# Side-chain changes in a minibinder for peptide deformylase

The target was peptide deformylase from a Flammeovirgaceae bacterium.

Target sequence: MIIKDEAKLRVKCSKASILEASEIISKLERELKRSCERGRSGIGLAAIQIGIPKNVVIVRVIGSNGRQYNVDLVNAKIEKGFDKVCFRKEGCLSFPGKFVRTERYKEILVVNNDVEPHSFIATGLFGVCIQHELDHLNGVLLPDLDIDASRAIRASEK

Starting binder: QRSSERVTVRLPDGTTVTLVREAAEVLRREIERDPDAEFILHGMDEAPDEDGWYDAIVELRRNGRRPFDVSPSRRSPDDDDIYF

Structure prediction before any mutation:
């Protein structure tokens, strides 16, 4: 079950052991698949969204070529981001029906820290999704990232 | 006018990827640091869209590690309401 209670998502997650990460990934895959079957197409999920406050994320992006790219992130971090731009339609399975404009790095260098660290560069939808899921691990949520709401709030405070 | 210049990098297997300059410089340094490592492009789009977006991963695989799995999908790529 994917958590929709914002208070339960406001958690800084902790490092996962390699032994527990495999089981967490399997649970994430099951819940993401269930969500897609129920008509909410998801391309990523963080462990905290299923009640596990650990640094484990999955990304399941389908390209225009019809292939699905399966990325498992364990204790991963963004080493560097490049070219921060507006992303026009970001959603979250924990905030159904909410789509916002956000500011994201167009390209990122990721270090995944499971058994052996490995690096990759992700662009486009991969990059935005990874930034989104890693934000969950720090209690940073979609409403925090809505650039239109942030601008309106600052204007009203004057 | 976009502030970021895009640069093409040739991977050791002869394929190319186009990235913003700073990211391309990082990738080039990684290739120079470990020329025996595998650098694999998982490109989903042939070219950027009108806003300069395209989906790609450049995997820096070392020591026989296989971090990314690619599978067929029966889902249509035209699903409009996609959540992260």
């Amino acid at each position: 079950m994917i958590i929709k209670d914002e208070a339960k998502l406001r958690v800084k997650c902790s490092k996962a052991s390699i032994l527990e990460a495999s089981e967490i990934i399997s649970k994430l895959e099951r819940e993401l698949k269930r969500s897609c079957e129920r008509g909410r197409s998801g391309i990523g999920l963080a462990a905290i969204q299923i009640g596990i406050p650990k640094n484990v994320v999955i990304v399941r992006v389908i390209g225009s070529n019809g292939r699905q790219y399966n990325v498992d992130l364990v204790n991963a971090k963004i080493e560097k981001g490049f070219d921060k731009v507006c992303f026009r339609k970001e959603g979250c399975l924990s905030f159904p029906g909410k789509f916002v404009r956000t500011e994201r790095y167009k390209e990122i260098l990721v270090v995944n820290n499971d058994v052996e660290p490995h690096s990759f560069i992700a662009t486009g939808l991969f990059g935005v999704c990874i930034q989104h899921e890693l934000d969950h691990l720090n209690g940073v949520l979609l409403p925090d990232l809505d650039i239109d709401a942030s601008r309106a709030i600052r204007a009203s405070e004057k | 006018q976009r502030s970021s210049e895009r640069v093409t990098v040739r991977l050791p297997d002869g394929t190319t990827v186009t990235l913003v300059r700073e990211a391309a410089e990082v990738l080039r340094r990684e290739i120079e640091r470990d020329p025996d490592a595998e650098f694999i492009l998982h490109g989903m789009d042939e070219a950027p869209d009108e806003d300069g977006w395209y989906d790609a991963i450049v995997e820096l695989r070392r020591n026989g590690r296989r971090p990314f799995d690619v599978s067929p999908s029966r889902r249509s790529p035209d699903d409009d309401d996609i959540y992260f």

All structures here were predicted, and every binding outcome was computed from them rather than measured.

## The fourth strand and the loop before it

The first mutant had threonine in place of Leu19, aspartate in place of Ile57 and glutamate in place of Leu60. Leu19 had rested on target Glu107 and Ile121, Ile57 on target Phe120, Ala122 and Phe126, and Leu60 had paired its backbone with target Ser119. Predicted affinity was far lower, with no reliable placement of the binder. Putting a charge against aromatic rings was a plausible cause.

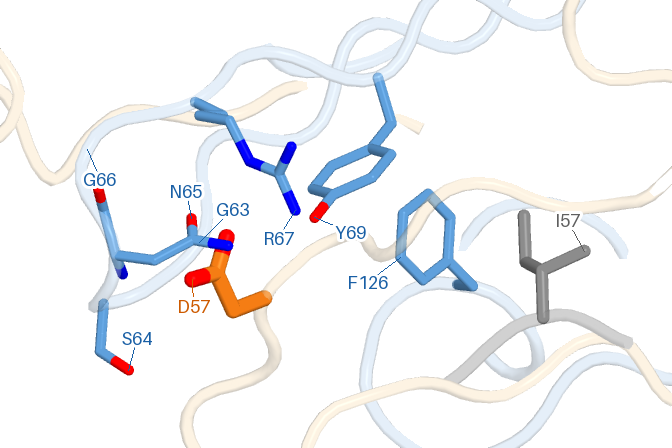
Aspartate in place of Ile57, overlaid on the earlier pose near target Tyr69 and Phe126, with the old side chain gray, the new one orange and target residues blue. In every panel, a dashed line is a polar contact in that particular model; the discussion ignores those that don't recur across predictions.

Next came glutamine in place of Met44 and isoleucine in place of Asp55. Met44 had lain against target Val61 through Gly63, Tyr69 and Phe126, while Asp55 had touched target Leu125 and Phe126 and hydrogen-bonded to the Leu125 backbone. The predicted effect was positive, and this mutant became the baseline. Gln44 only grazed the target, but Ile55 nestled against target Tyr69, Gly124, Leu125 and Phe126. That greasy patch probably suited isoleucine better than a carboxylate, although neither change was tested alone.

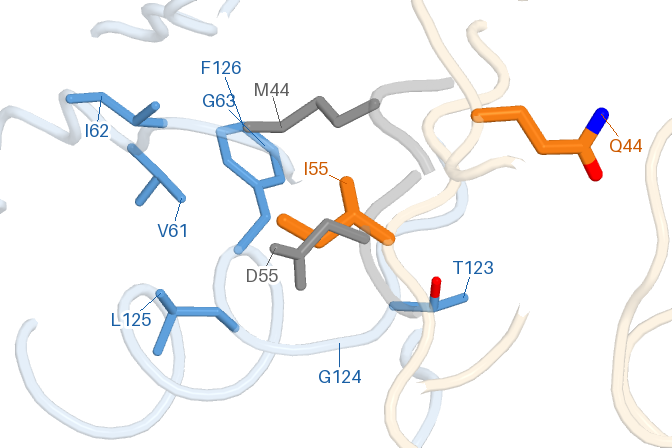
Isoleucine in place of Asp55 and glutamine in place of Met44, with target Ile62, Leu125 and Phe126.

Another mutant combined arginine in place of Glu22, aspartate in place of Gly43 and serine in place of Ala56. Glu22 had leaned on target Phe82, Gly43 had brushed target Tyr69, and Ala56 had made backbone hydrogen bonds to target Thr123. It was expected to be a weaker binder. Arg22 and Ser56 kept those contacts and Asp43 bonded to target Ser64, but binder Ile55 lost target Tyr69 and Gly124, and binder Arg6 lost its salt bridge to target Glu107. These losses may have outweighed the new bonds.

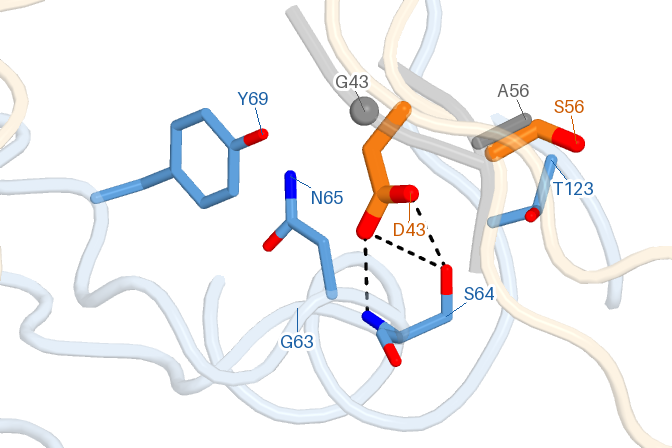
Serine in place of Ala56 and aspartate in place of Gly43, with target Ser64, Tyr69 and Thr123.

## The first helix and nearby strands

Methionine in place of Ala23 was paired with asparagine in place of Leu27. Ala23 had sat on target Phe82, and Leu27 had just reached target Ile121. The pair was predicted to destabilize the complex severely. Met23 extended to target Glu107, Ile108, Leu109 and Ile121, and Asn27 also met Ile121. Crowding, or a polar amide on a nonpolar surface, could explain why more contact did not help.

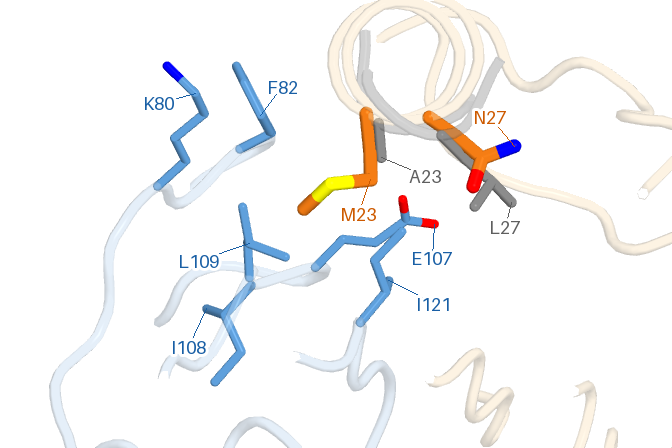
Methionine in place of Ala23 and asparagine in place of Leu27, with target Phe82, Leu109 and Ile121.

The following mutant carried aspartate in place of Glu22, which touched target Phe82, and leucine in place of Gln44, which skimmed target Tyr69. Predicted affinity was lower. Asp22 stayed on Phe82 and Leu44 made only a backbone hydrogen bond to target Ser64, while binder Ile55 lost target Tyr69. The contacts offered no clear explanation.

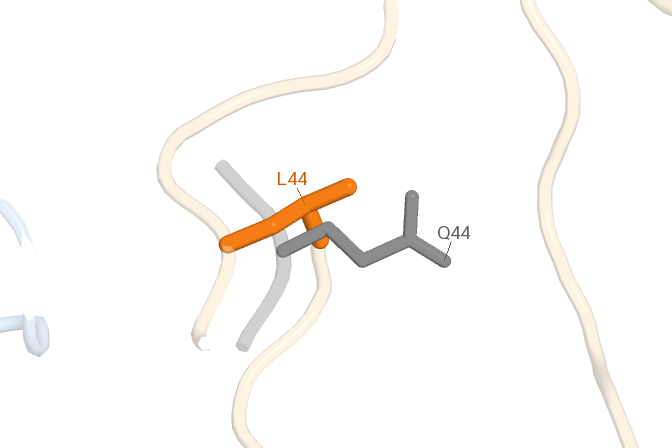
Leucine in place of Gln44, with no target residue near enough to be drawn.

Then came methionine in place of Val20, serine in place of Asp45 and glycine in place of Glu50. Val20 had contacted target Phe82, Asp83 and Glu107, Asp45 had bonded to the side chain and backbone of target Ser64, and Glu50 had no lasting partner. These changes were predicted to weaken binding greatly. Met20 traded Phe82 for target Lys106, and Ser45 lost the bond to the Ser64 backbone. Glycine may also have loosened the binder's loop.

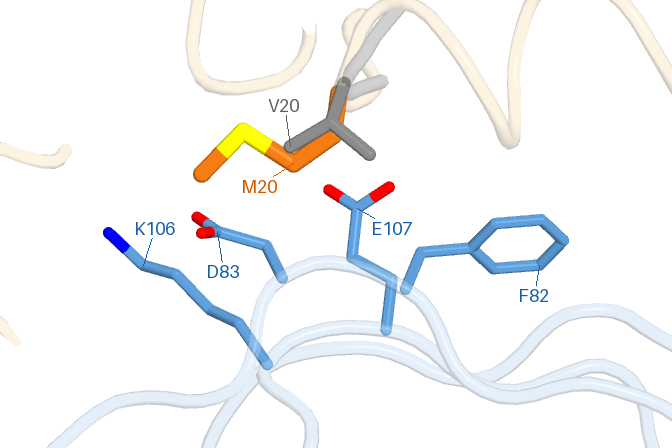
Methionine in place of Val20, with target Phe82, Asp83, Lys106 and Glu107.

One mutant had phenylalanine in place of Leu19, glutamate in place of Val20 and tyrosine in place of Phe84. The first two residues had flanked target Glu107, and Phe84 had filled a pocket including target Ile43, Phe87, Leu125, Val128 and His132. Predicted affinity was about the same, so the baseline stood. Tyr84 kept the pocket contacts, and Phe19 lay on target Ile121 and Thr123. Glu20 formed a salt bridge with target Lys106, perhaps offset by repulsion from target Asp83 and Glu107.

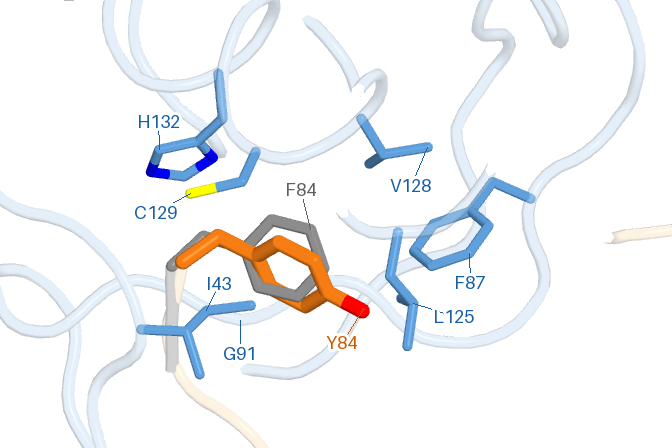
Tyrosine in place of Phe84, with target Ile43, Phe87, Val128 and His132.

Threonine in place of Ser3, isoleucine in place of Ala23 and proline in place of Ser76 went in together. Ser3 had hydrogen-bonded to target Lys106, Ala23 had met target Phe82, and Ser76 had grazed target Ile62. The predicted effect was negative. Thr3 lost the bond, Pro76 had no steady partner, and Ile23 left Phe82 for target Glu107 through Leu109 and Ile121. Binder Val26 also lost Phe82, suggesting that bulk at position 23 nudged the helix aside.

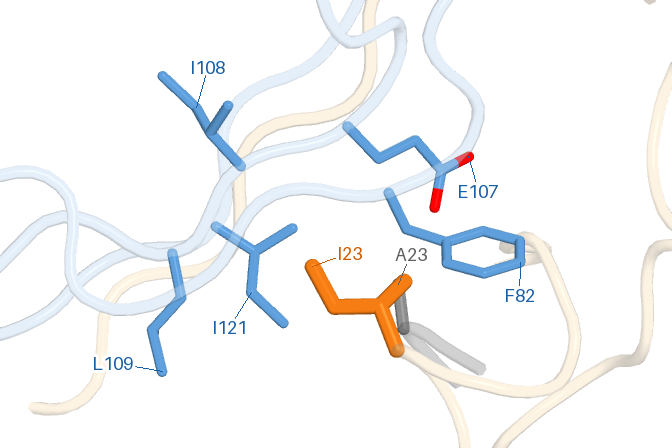
Isoleucine in place of Ala23, with target Phe82, Leu109 and Ile121.

## The fifth strand and the central loops

The next changes were leucine in place of Pro67, threonine in place of Ser71 and glycine in place of Ser73. Pro67 had touched target His118, Ser71 and Ser73 had paired backbones with target Gln68 and Gly66 respectively, and Ser73 had also met target Ile62. This mutant was expected to be a stronger binder, and all three changes entered the baseline. Leu67 spread across target Val71, His118 and Phe120, Thr71 hydrogen-bonded to target Asn70, and both backbone pairings survived. Fuller hydrophobic coverage was a likely contributor, though its share was not isolated.

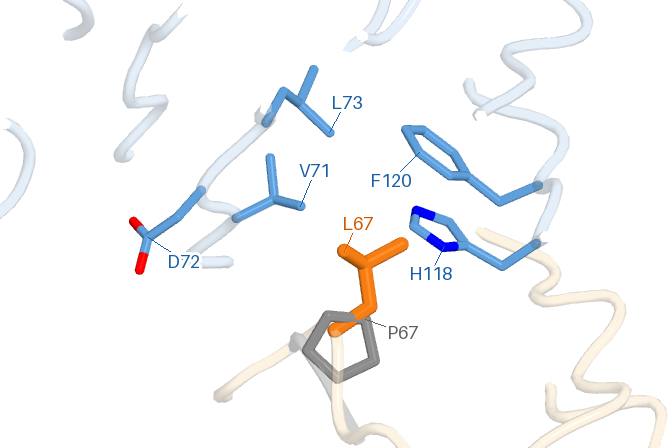
Leucine in place of Pro67, with target Val71, His118 and Phe120.

Proline in place of His42 was combined with aspartate in place of Ile55. His42 had lightly touched target Tyr69, and Ile55 had covered target Tyr69, Gly124 and Phe126. Predicted affinity was much lower. Asp55 regained its bond to the target Leu125 backbone but rested only on Phe126, while Pro42 contacted target Asn65 and Tyr69. This fitted a nonpolar preference at position 55, although proline could also have distorted its strand.

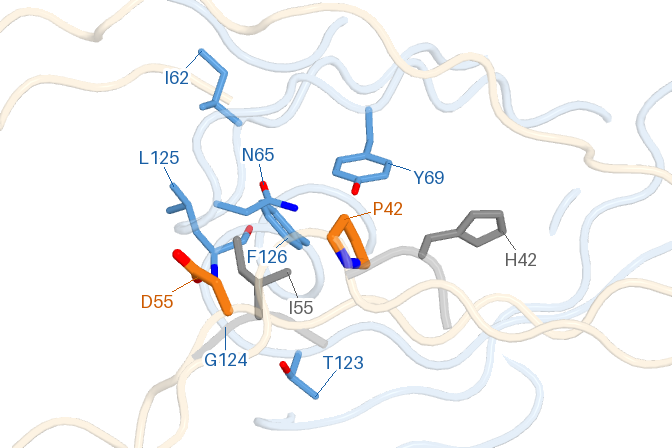
Aspartate in place of Ile55 and proline in place of His42, with target Asn65, Tyr69, Leu125 and Phe126.

Another mutant had histidine in place of both Tyr54 and Arg65. Tyr54 had bonded through its backbone to target Thr123 and Gly124, and Arg65 had skimmed target Glu116 and His118. The predicted effect was neutral, and neither change was kept. His54 made the same backbone bonds and His65 stayed peripheral, so the original side chains probably contributed little.

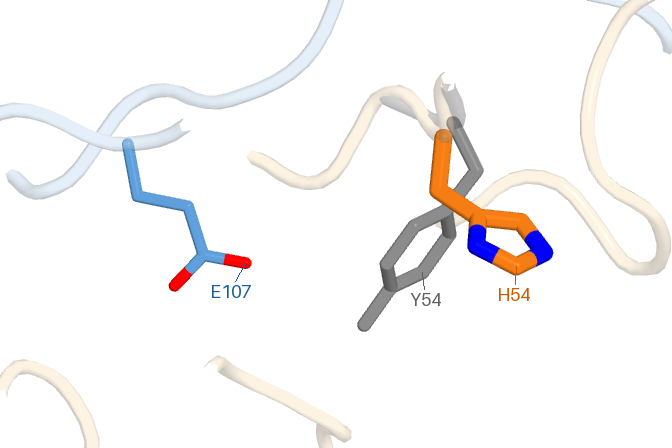
Histidine in place of Tyr54, with target Glu107.

Aspartate in place of Ser4, glutamine in place of Gly52 and tyrosine in place of Ala56 followed. Ser4 had brushed target Asp83, Gly52 had brushed target Lys106, and Ala56 had bonded to target Thr123. The combination was predicted to destabilize the complex strongly. Tyr56 kept its backbone bonds and the other two barely reached the target, but binder Ile55 lost target Gly124 and Phe126. Added bulk on either side may have displaced the loop.

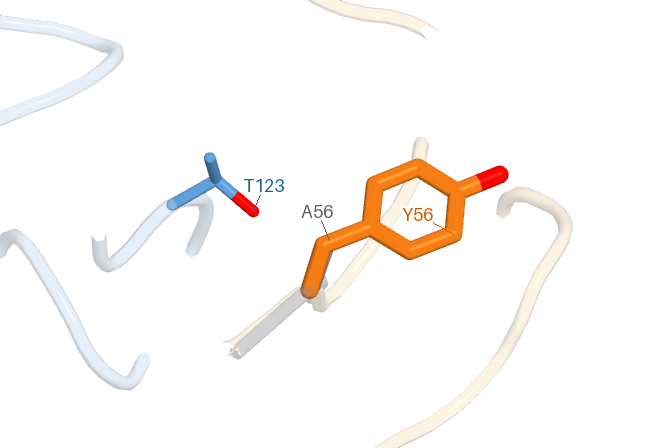
Tyrosine in place of Ala56, with target Thr123.

## The tail and the strand pairings

Tyrosine in place of Ala56 appeared again, with valine in place of Glu59 and aspartate in place of Phe84. Ala56 had paired with target Thr123, Glu59 had grazed target Ser119 and Phe120, and Phe84 had occupied its pocket. A far weaker binder was predicted. Tyr56 and Val59 largely preserved the old contacts. Asp84 kept a backbone bond to target Gly91 but packed only against target His132, and sat near the negative target Glu90. An emptied pocket and charge repulsion probably hurt, though Tyr56 could have shared the blame.

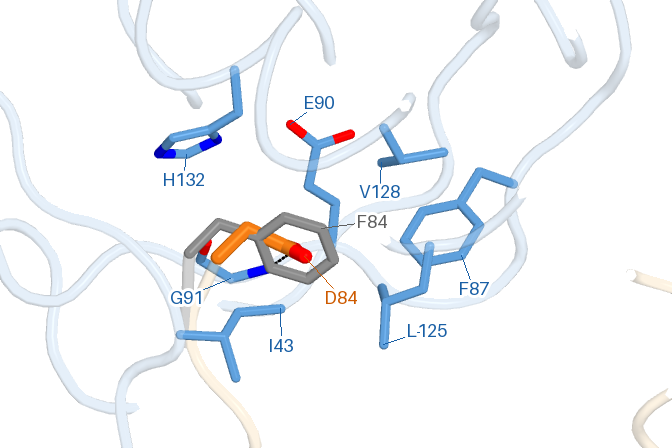
Aspartate in place of Phe84, with target Phe87, Glu90, Gly91 and His132.

The next mutant had isoleucine in place of Tyr54, glutamine in place of Asp69 and glutamine in place of Arg75. Tyr54 had made backbone bonds to target Thr123 and Gly124, Asp69 to target Asn70, and Arg75 had no steady contact. Predicted affinity was essentially unchanged, and the baseline stayed. Ile54 and Gln69 preserved the pairings, as expected for main-chain interactions, and Gln75 merely grazed target Ile62.

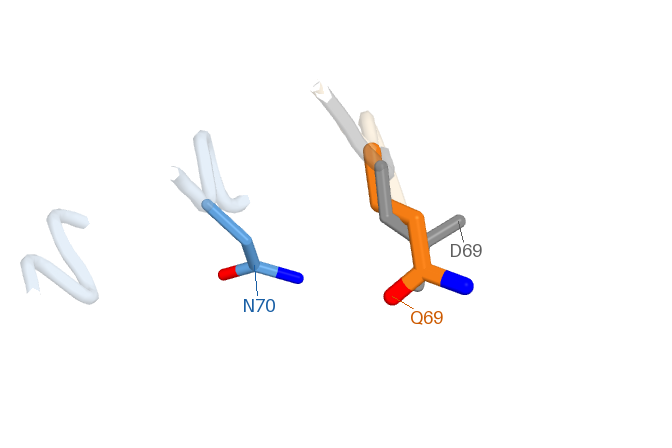
Glutamine in place of Asp69, with target Asn70.

Serine in place of Val20 came with asparagine in place of Ile55 and leucine in place of Val70. Val20 had touched target Phe82, Asp83 and Glu107, Ile55 the patch around target Phe126, and Val70 target Arg67 and Tyr69. The changes were predicted to weaken binding. Ser20 and Asn55 exchanged their packing for hydrogen bonds, to target Glu107 and the target Leu125 backbone respectively, while Leu70 retained only Tyr69. Even an uncharged polar group seemed a poor substitute for Ile55.

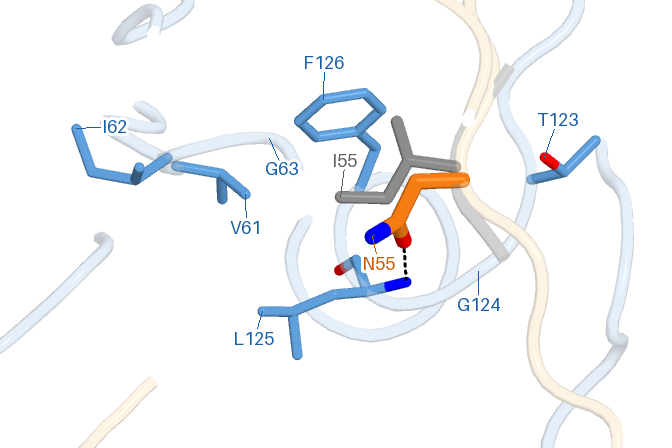
Asparagine in place of Ile55, with target Gly124, Leu125 and Phe126.

Isoleucine in place of Glu46 was tried with histidine in place of Val58. Glu46 had barely reached target Ser64, and Val58 had paired its backbone with target Ile121. The predicted effect was strongly negative, and no dependable binding arrangement emerged. Valine favors strand geometry, so replacing it may have unsettled the pairing.

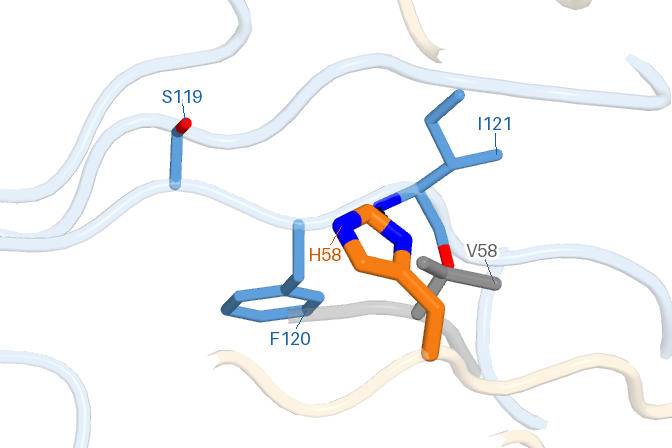
Histidine in place of Val58, with target Ser119, Phe120 and Ile121.

Another set was tyrosine in place of Ala23, glutamate in place of Gly43 and arginine in place of Tyr83. Ala23 had met target Phe82, and Gly43 had skimmed target Tyr69. Tyr83 had lain among target Arg40, Cys92, Leu93, Pro96 and Phe99, hydrogen-bonding to the target Gly97 backbone. Predicted affinity was far lower, and the binder's position became uncertain. Arginine likely fitted poorly beside Arg40 in this largely nonpolar site, but the other two positions had also been enlarged in earlier mutants predicted to be weaker.

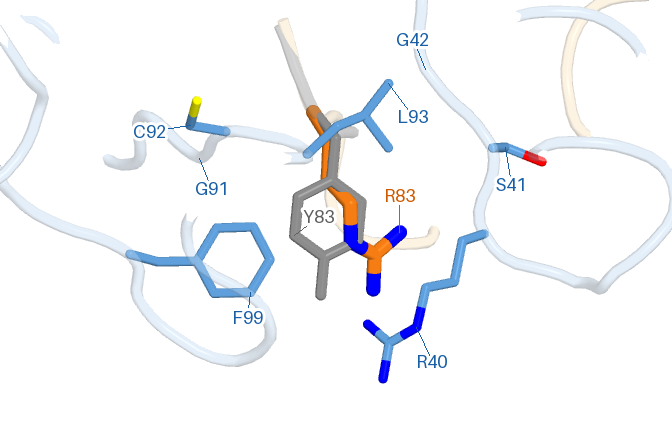
Arginine in place of Tyr83, with target Arg40, Cys92, Leu93 and Phe99.

A further mutant had threonine in place of Val58, glutamate in place of Arg65 and leucine in place of Phe68. Val58 had paired with target Ile121, Arg65 had brushed target Glu116 and His118, and Phe68 had pressed against target Val71, Phe120 and Phe126. It was expected to be a much weaker binder, and the modelled complex was unreliable. Possible causes included lost aromatic packing, a new negative charge near Glu116, and a more polar residue at position 58.

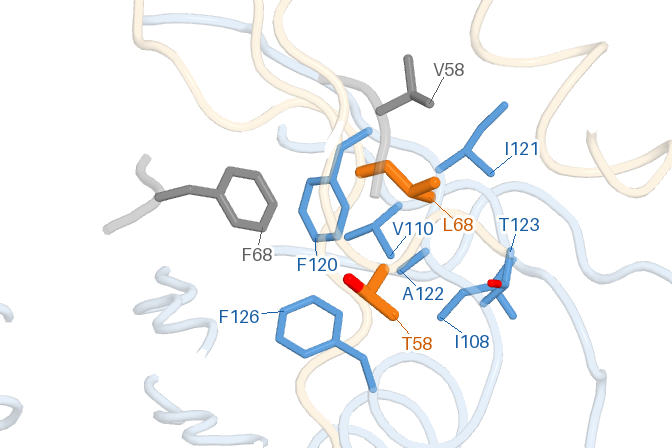
Leucine in place of Phe68 and threonine in place of Val58, overlaid on the earlier pose near target Phe120, Ile121 and Phe126.

## The whole interface

The best design carried Gln44, Ile55, Leu67, Thr71 and Gly73. Its interface was modelled with confidence, and its predicted affinity was far higher than that of the starting binder.

Final binder: QRSSERVTVRLPDGTTVTLVREAAEVLRREIERDPDAEFILHGQDEAPDEDGWYIAIVELRRNGRRLFDVTPGRRSPDDDDIYF

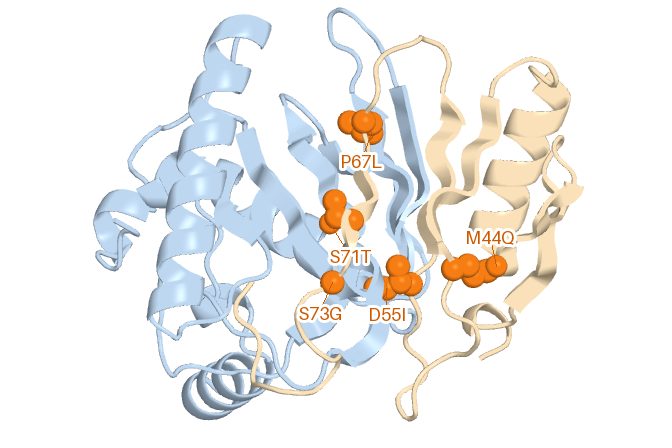
The final complex, with the target pale blue, the binder pale orange and the changed side chains as orange spheres.

The predictions favored a binder that paired backbones with two target segments, Ser119 to Gly124 and Gly66 to Asn70, and covered the adjoining hydrophobic surface. That meant nonpolar binder residues at 55 and 57 against target Tyr69 and Phe126, and leucine and phenylalanine at 67 and 68 against target Val71 and Phe120. Binder Trp53, never varied, covered target Val85, Phe87 and Val128. The tail appeared to need aromatic rings, with tyrosine at 83 and phenylalanine or tyrosine at 84. Binder positions 54 and 69, which bonded through their backbones, tolerated other side chains.

Since changes always came in groups, the warnings were inferences. The predictions disfavored polar or charged residues at binder positions 55, 57 and 58, charges at 83 and 84, and anything larger than the original glycine at 43 or alanines at 23 and 56. On this target, they generally preferred keeping hydrophobic packing to trading it for a new hydrogen bond.